Substitutions in a minibinder against a bacterial thioredoxin-dependent peroxiredoxin

The target is a bacterial thioredoxin-dependent peroxiredoxin.

Target sequence: MVRWYMPIEFTLPDQDGNPVSTARYRGRRLIVFFYPAAMTAGCTAEACDFRDNYSSLQVAGYDLVGISPDPPARNKKFQDKEGLPFPLLSDQDHKVAELFGAWGPKMRYGKESTGLIRSTFVLGPDGEVEREYRKVKAKGHVARLTAEVGV

Starting binder sequence: EKITKKEKKEFKELAKKYKRKYKEAKKDPKYKFSKEEKREFRRKFRRARRLIKKGASFMDLQAAFLKLYLLMMRMFKKRGFSFLKYLKSQ

Here is the predicted structure of the unmutated complex.
Amino acid sequence: MVRWYMPIEFTLPDQDGNPVSTARYRGRRLIVFFYPAAMTAGCTAEACDFRDNYSSLQVAGYDLVGISPDPPARNKKFQDKEGLPFPLLSDQDHKVAELFGAWGPKMRYGKESTGLIRSTFVLGPDGEVEREYRKVKAKGHVARLTAEVGV
Amino acid sequence: EKITKKEKKEFKELAKKYKRKYKEAKKDPKYKFSKEEKREFRRKFRRARRLIKKGASFMDLQAAFLKLYLLMMRMFKKRGFSFLKYLKSQ
């Protein structure tokens, strides 16, 4: 059968160094959220909001992964500190962020830099992108996302 | 790492499908794509075609087609339509 879209495929190490592949989530929807840096105020607020909604999201058929440039050990600390019940994946060479267009120019305190742009994607059961949220602010993001997907 | 001959054929077929579906949508008055949107499709499509021709890596081609997919998804959503549904229709 000729493919009608290109399913998103990647594999990254989780907080324990174990490989996590998008293939593991086929048949369910997957929320992929990119956070710039573990244990910062905005990233913590966003991750905790996801945590607080995790059970509802899972019942509704959504799995969840966070992706950042942080190494596995830092993601493990973040996960332990905040009680995050979902994998945190390490994209240290930013190739997966680049795949999604979530790596690029950003402004911080009036200075240009290159880095991870806070973004979220909803992948469908066949690995296709169903929703994109780009350049999001951590405050209110999860509430908006859950309302829009009917959770 | 560079795509296999099989993968190259699959990406060529995907490119043909995108071109056909885009041309059909462009002719349909309910979409009325803007001049800038049409320019962006052409730019992204040409890049995808160049990457296929040179046998670029799977990751580069995945990224190029994802950018094309997302562009079309935004164009359709702006007009209240689902691009994924459109791709799956005949």

All structures and binding outcomes described here come from prediction, and none has been measured.

The first trial makes the substitution L66→M in helix 3 of the binder, where leucine rests against target I8, L99 and F100. In this model, the change appears to leave the binder worse at binding than the starting design, which remains the baseline. Methionine keeps target I8 and L99 and reaches V129, but loses F100. Branched leucine probably fits this hydrophobic patch better than a flexible, unbranched chain does.

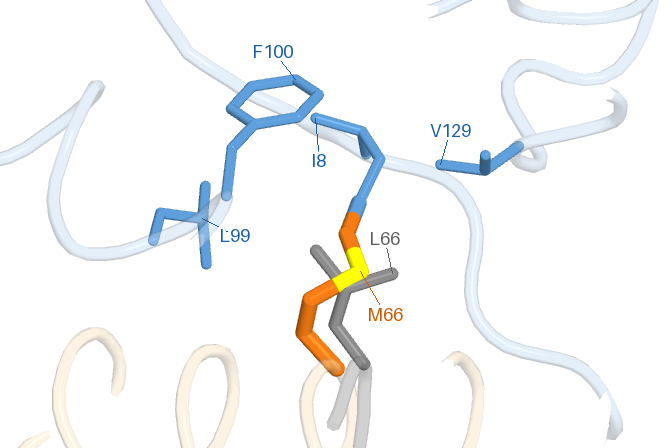
Binder L66→M near target I8, L99, F100 and V129, with the old side chain in gray, the new one in orange and target residues in blue. Each close-up shows one of several predicted models, with close polar atoms joined by dashes; the text goes by what most predictions agree on, which may be fewer bonds.

Trial 2 combines Y69→F, M73→Q and L84→A. Binder Y69 lies against target V129 and hydrogen-bonds to its backbone, M73 touches target V129 and E132, and L84 meets target Y5 and E128. The combination tends to worsen predicted binding and is dropped. All three new residues make only glancing contact, although binder helix 1 gains contact with target V2. Losing the tyrosine's hydrogen bond and losing nonpolar packing may both contribute.

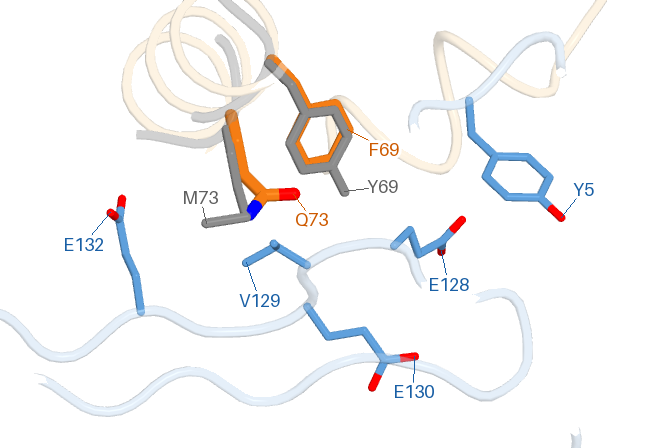
Binder M73→Q and Y69→F, with target Y5, E128, V129, E130 and E132.

Trial 3 tests Q62→F in helix 3, where glutamine hydrogen-bonds to the backbone of target E9 and touches target L99. The computed affinity trails that of the baseline. Phenylalanine lies against target M6, I8 and L99, but its ring cannot form the hydrogen bond, and binder M59 loses target L99. The added nonpolar contact apparently does not repay these losses.

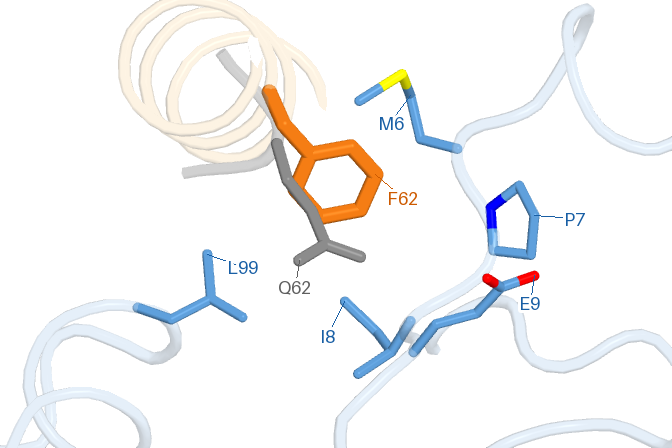
Binder Q62→F, with target M6, P7, I8, E9 and L99.

Trial 4 introduces L66→I, M73→Q and L87→Q. On the target, the original residues contact the I8, L99 and F100 patch, the V129 and E132 pair, and W4, respectively. The predicted verdict is that binding is greatly worsened. Isoleucine loses target F100, as methionine does at this position. Binder Q73 trades its packing for a hydrogen bond to the backbone of target V129, while Q87 stays against target W4 and adds a backbone hydrogen bond. The new bonds seem not to offset the lost packing, though no single substitution can be blamed.

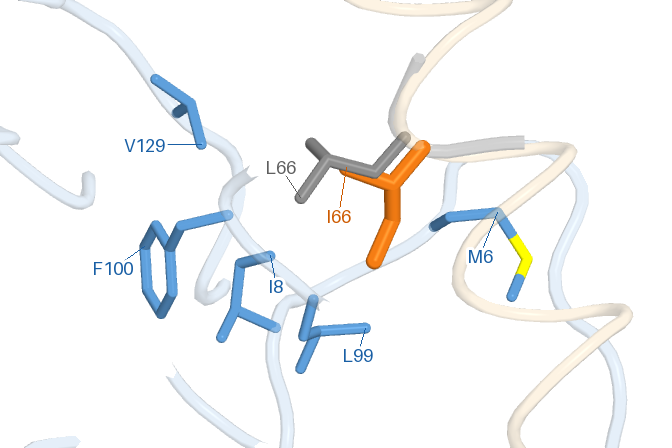
Binder L66→I, with target M6, I8, L99, F100 and V129.

Trial 5 makes F58→I, R74→P and Q90→V. Binder F58 grazes target E9, R74 forms a salt bridge with target E132 near the like-charged target R134, and Q90 has no stable contact. The binder ends up binding far worse in the prediction. Binder I58 and V90 do not engage the target, P74 only brushes target E132, and binder Q62 loses target L99. Proline removes the salt bridge and may distort helix 3, making it a plausible but unisolated cause.

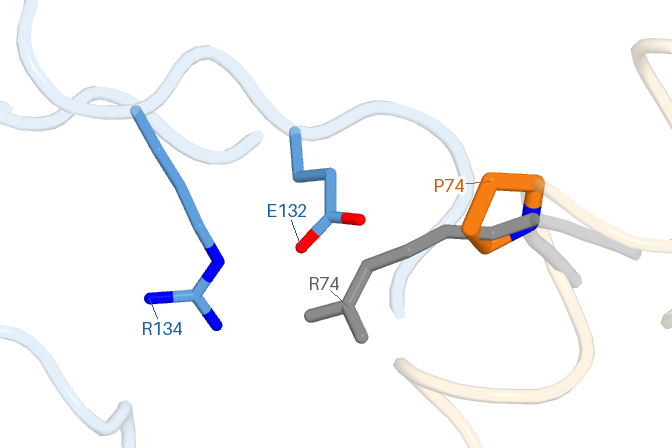
Binder R74→P, with target E132 and R134.

Trial 6 changes the partner of target E132 on its own, through R74→M. With this applied, modelled binding is reduced. Methionine finds no lasting contact with the target. Because it suits a helix well, the result suggests that the salt bridge itself is valuable, despite the nearby positive charge of target R134.

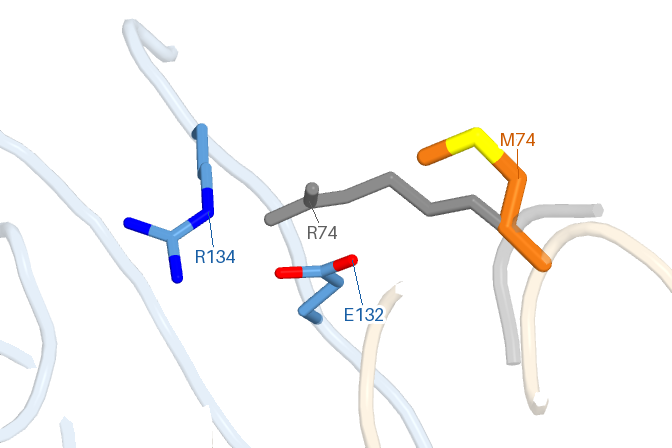
Binder R74→M, with target E132 and R134.

Trial 7 makes F11→W in helix 1, where phenylalanine sits against target M6. In this model, the substitution appears to leave the binder better at binding, and it enters the baseline. Tryptophan still contacts target M6, while binder F58 settles against target E9 and binder M59 loses target L99. The larger ring may offer more packing surface or subtly reseat the binder, but the contacts do not establish which.

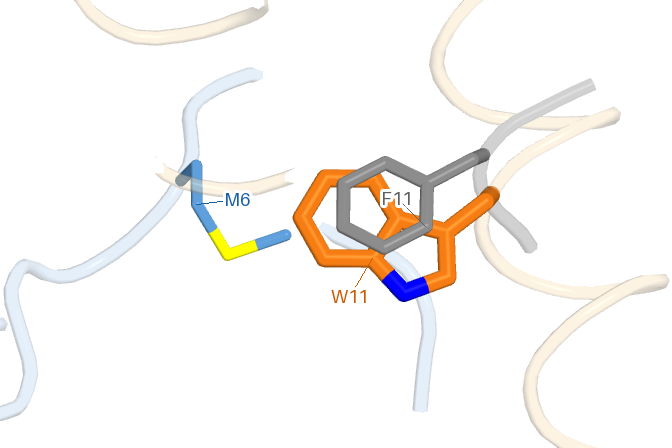
Binder F11→W, with target M6.

Trial 8 combines R20→F, F58→I and L84→V. Binder R20 grazes target W4, F58 rests on target E9, and L84 contacts target Y5 and E128. This set tends to weaken predicted binding relative to the new baseline and is not kept. None of the replacements holds a target contact. Target L99 gains binder M59 and A63 but loses Q62, and target Y5 gains binder L87. The packing lost at binder positions 58 and 84 probably outweighs those gains.

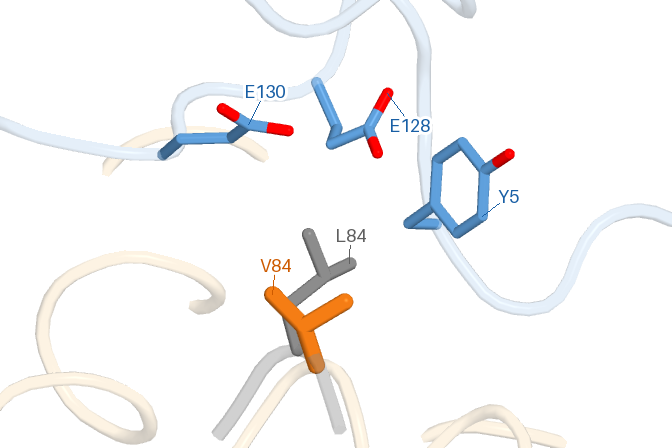
Binder L84→V, with target Y5, E128 and E130.

Trial 9 introduces K17→Y, R47→Y and M73→L. Binder K17 lies against target W4, R47 in helix 2 has no stable contact, and M73 meets target V129 and E132. The expected affinity roughly equals that of the baseline, which is retained. Binder Y17 keeps target W4, Y47 stays unengaged, and L73 only skims target V129 and E130. New packing of binder A63 on target L99 and binder R74 on target E132 may balance the looser fit at position 73.

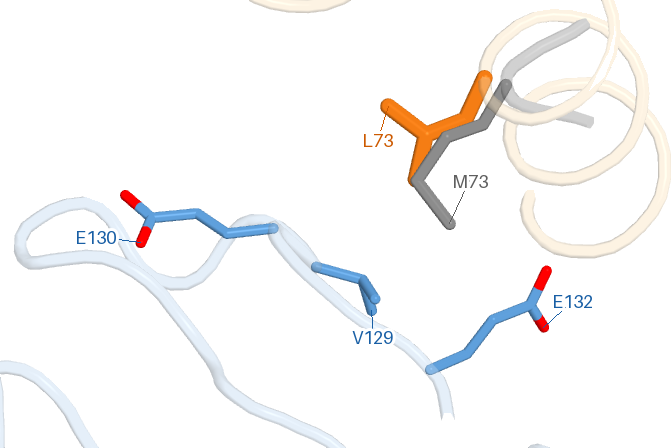
Binder M73→L, with target V129, E130 and E132.

Trial 10 makes K6→E, E10→R and K17→L, all in helix 1. Binder K6 has no stable contact, E10 brushes target M1, and K17 touches target W4. The computed verdict is improved binding, and all three substitutions join the baseline. Binder E6 remains unengaged, R10 lies against target W4, and both L17 and L87 now meet target Y5. Arginine and leucine both pack well against aromatic rings, which may explain the gain, although their individual contributions are not separated.

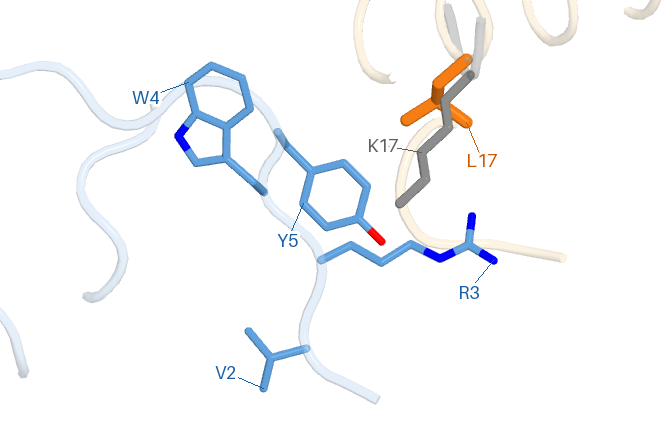
Binder K17→L, with target V2, R3, W4 and Y5.

Trial 11 combines Y18→F, F58→W and L70→P. Binder Y18 lightly touches target Y5 and M6, F58 contacts target E9, and L70 rests on target V129. With these applied, binding is predicted to be sharply reduced, and the baseline stands. The binder cannot be placed reliably on the target, so there are no new contacts to interpret. Proline lacks the backbone amide hydrogen that a helix relies on and may disrupt helix 3, but the other substitutions could also contribute.

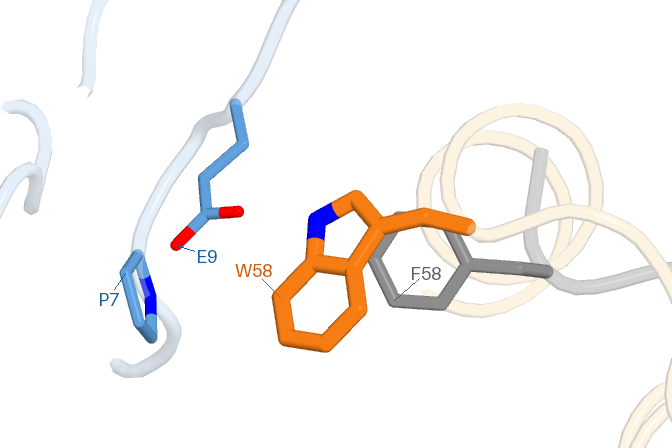
Binder F58→W, with target P7 and E9.

Trial 12 tests L17→I, replacing the leucine that contacts target Y5. In this model, the binder appears no better or worse at binding, and leucine stays. Isoleucine rests against target W4 instead, suggesting that either aromatic neighbour can serve an aliphatic side chain here.

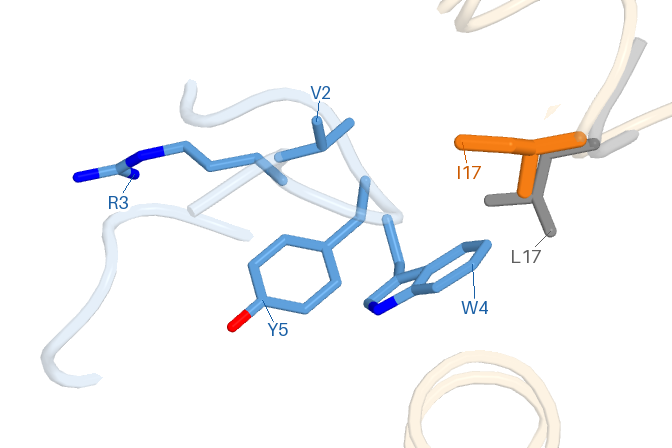
Binder L17→I, with target V2, R3, W4 and Y5.

Trial 13 makes K23→E, S57→E and K67→R, in helix 1, a loop and helix 3, where none of the original residues holds a target contact. The set tends to leave predicted binding alone and is not carried forward. Binder R67 hydrogen-bonds to the backbone of target E98 and L99, while the new glutamates remain unengaged. The bonds may only repay the cost of ordering and desolvating the arginine.

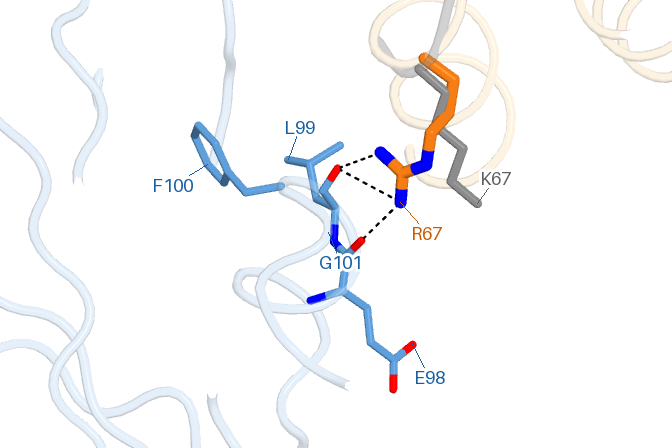
Binder K67→R, with target E98, L99, F100 and G101.

Trial 14 tests Y69→M. In the baseline, this tyrosine lies against target M6 and V129 and hydrogen-bonds to the V129 backbone. The computed affinity falls far behind that of the baseline. Methionine only grazes target E128 and V129. Binder L14 and L87 also lose target Y5 and binder M73 loses target E132, although binder L84 gains target E130. The tyrosine's ring and hydroxyl seem to anchor the surrounding interface, consistent with the decline in the trial containing Y69→F.

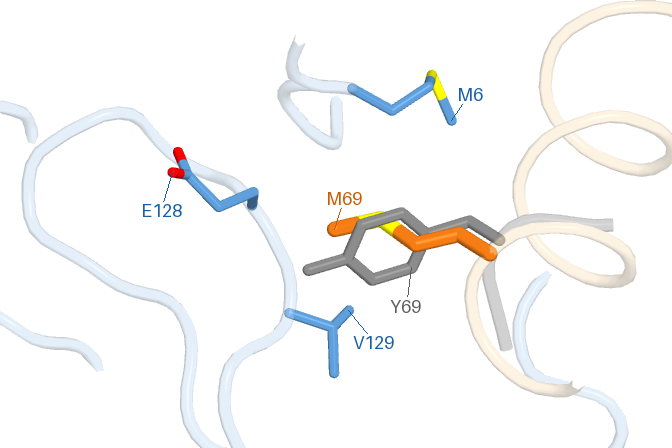
Binder Y69→M, with target M6, E128 and V129.

Trial 15 makes W11→V, replacing a tryptophan that in the present baseline rests on target W4. The binder ends up with weaker predicted binding, so tryptophan stays. Valine contacts target M6 instead, and binder L87 and K88 lose target Y5. Together with F11→W, this suggests that a large ring here helps seat the target's N-terminal segment.

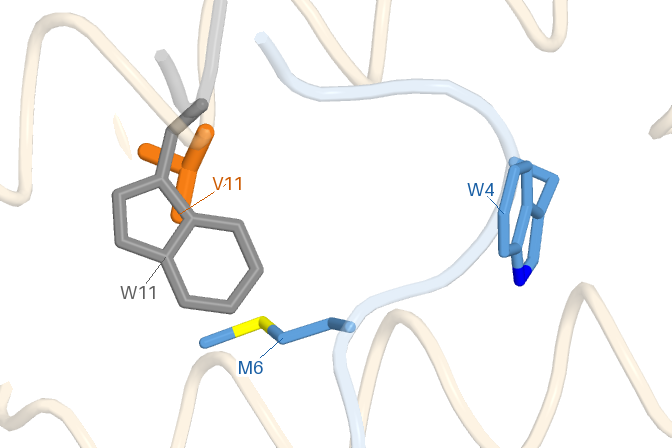
Binder W11→V, with target W4 and M6.

Trial 16 applies L66→A to the leucine facing target I8, L99 and F100. The modelled verdict is worsened binding. Alanine makes only faint contact with target M6, I8 and L99 and is probably too short to fill the site. Like methionine and isoleucine at this position, it misses target F100.

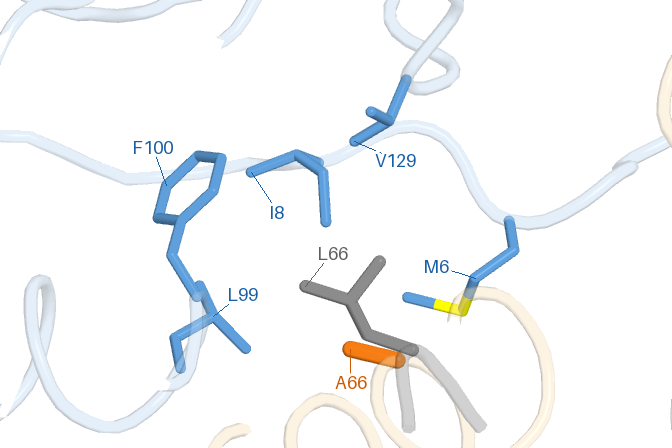
Binder L66→A, with target M6, I8, L99, F100 and V129.

Trial 17 combines R10→W, R74→K and Q90→L. Binder R10 lies against target W4, R74 pairs with target E132, and Q90 has no stable contact. The binder is predicted to end up binding much less well, and the set is dropped. Binder W10 contacts target V2 in place of W4, K74 only brushes target E132, and L90 remains unengaged. Lysine keeps the charge but not the salt bridge, so arginine's reach and guanidinium group may matter, though the change at position 10 could share responsibility.

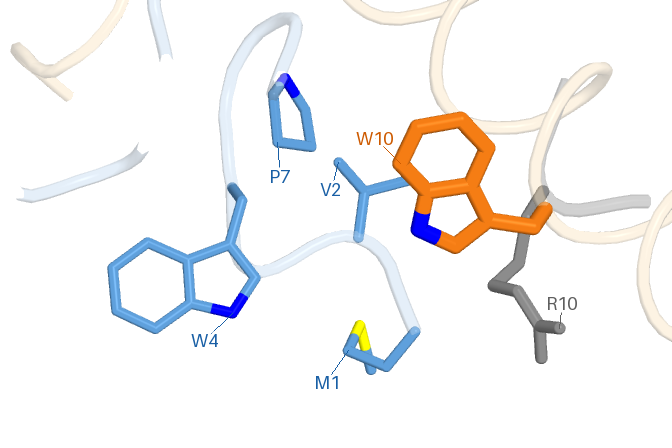
Binder R10→W, with target M1, V2, W4 and P7.

Trial 18 makes E36→K in helix 2 together with S57→E and K67→R, all at positions without stable target contact. With these applied, predicted binding is maintained, and the baseline is unchanged. Binder R67 again hydrogen-bonds to the backbone of target E98 and L99, while binder K36 and E57 stay unengaged. As in trial 13, the added bonds seem to bring little net benefit.

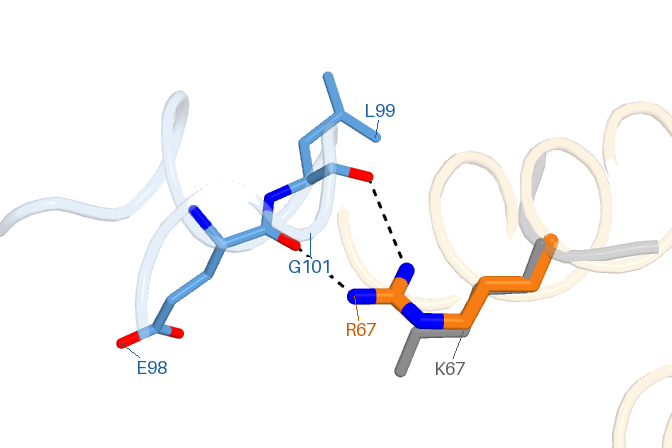
Binder K67→R, with target E98, L99 and G101.

The best design overall is the baseline established in trial 10, carrying K6→E, E10→R, F11→W and K17→L. It is predicted to bind better than the starting design, and its interface is modelled with confidence.

Final binder sequence: EKITKEEKKRWKELAKLYKRKYKEAKKDPKYKFSKEEKREFRRKFRRARRLIKKGASFMDLQAAFLKLYLLMMRMFKKRGFSFLKYLKSQ

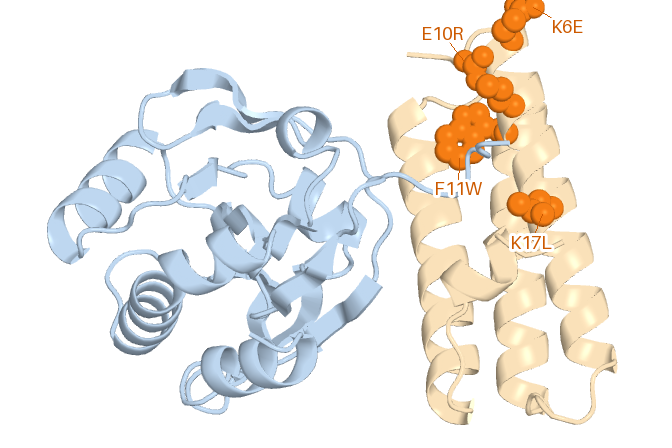
The whole final complex, with the target in pale blue, the binder in pale orange and the side chains that differ from the start as orange spheres.

The predictions favor a binder whose helix 3 combines close nonpolar packing with specific polar anchors. They prefer leucine at binder position 66 against target I8, L99 and F100, and tyrosine at 69 to cover target M6 and V129 and bond to the V129 backbone. Glutamine at binder position 62 supplies a hydrogen bond to the backbone of target E9, and arginine at 74 supplies the salt bridge to target E132. Binder F58, L70, M73 and L84 add surrounding packing, though they are varied only in combinations, and leucine appears tolerable at 73.

Against target W4 and Y5, the predictions favor tryptophan at binder position 11 and, on joint evidence, arginine at 10 with leucine or isoleucine at 17. Binder L14, L87 and K88 complete the packing around target Y5, and K88 also forms a salt bridge with target D126. The predictions disfavor shrinking the large interface side chains, trading the polar anchors for nonpolar residues and, judging from combined substitutions, replacing nonpolar packing residues with glutamine or placing proline in helix 3. Charge changes away from the interface and extra hydrogen bonds from binder position 67 show no clear predicted benefit.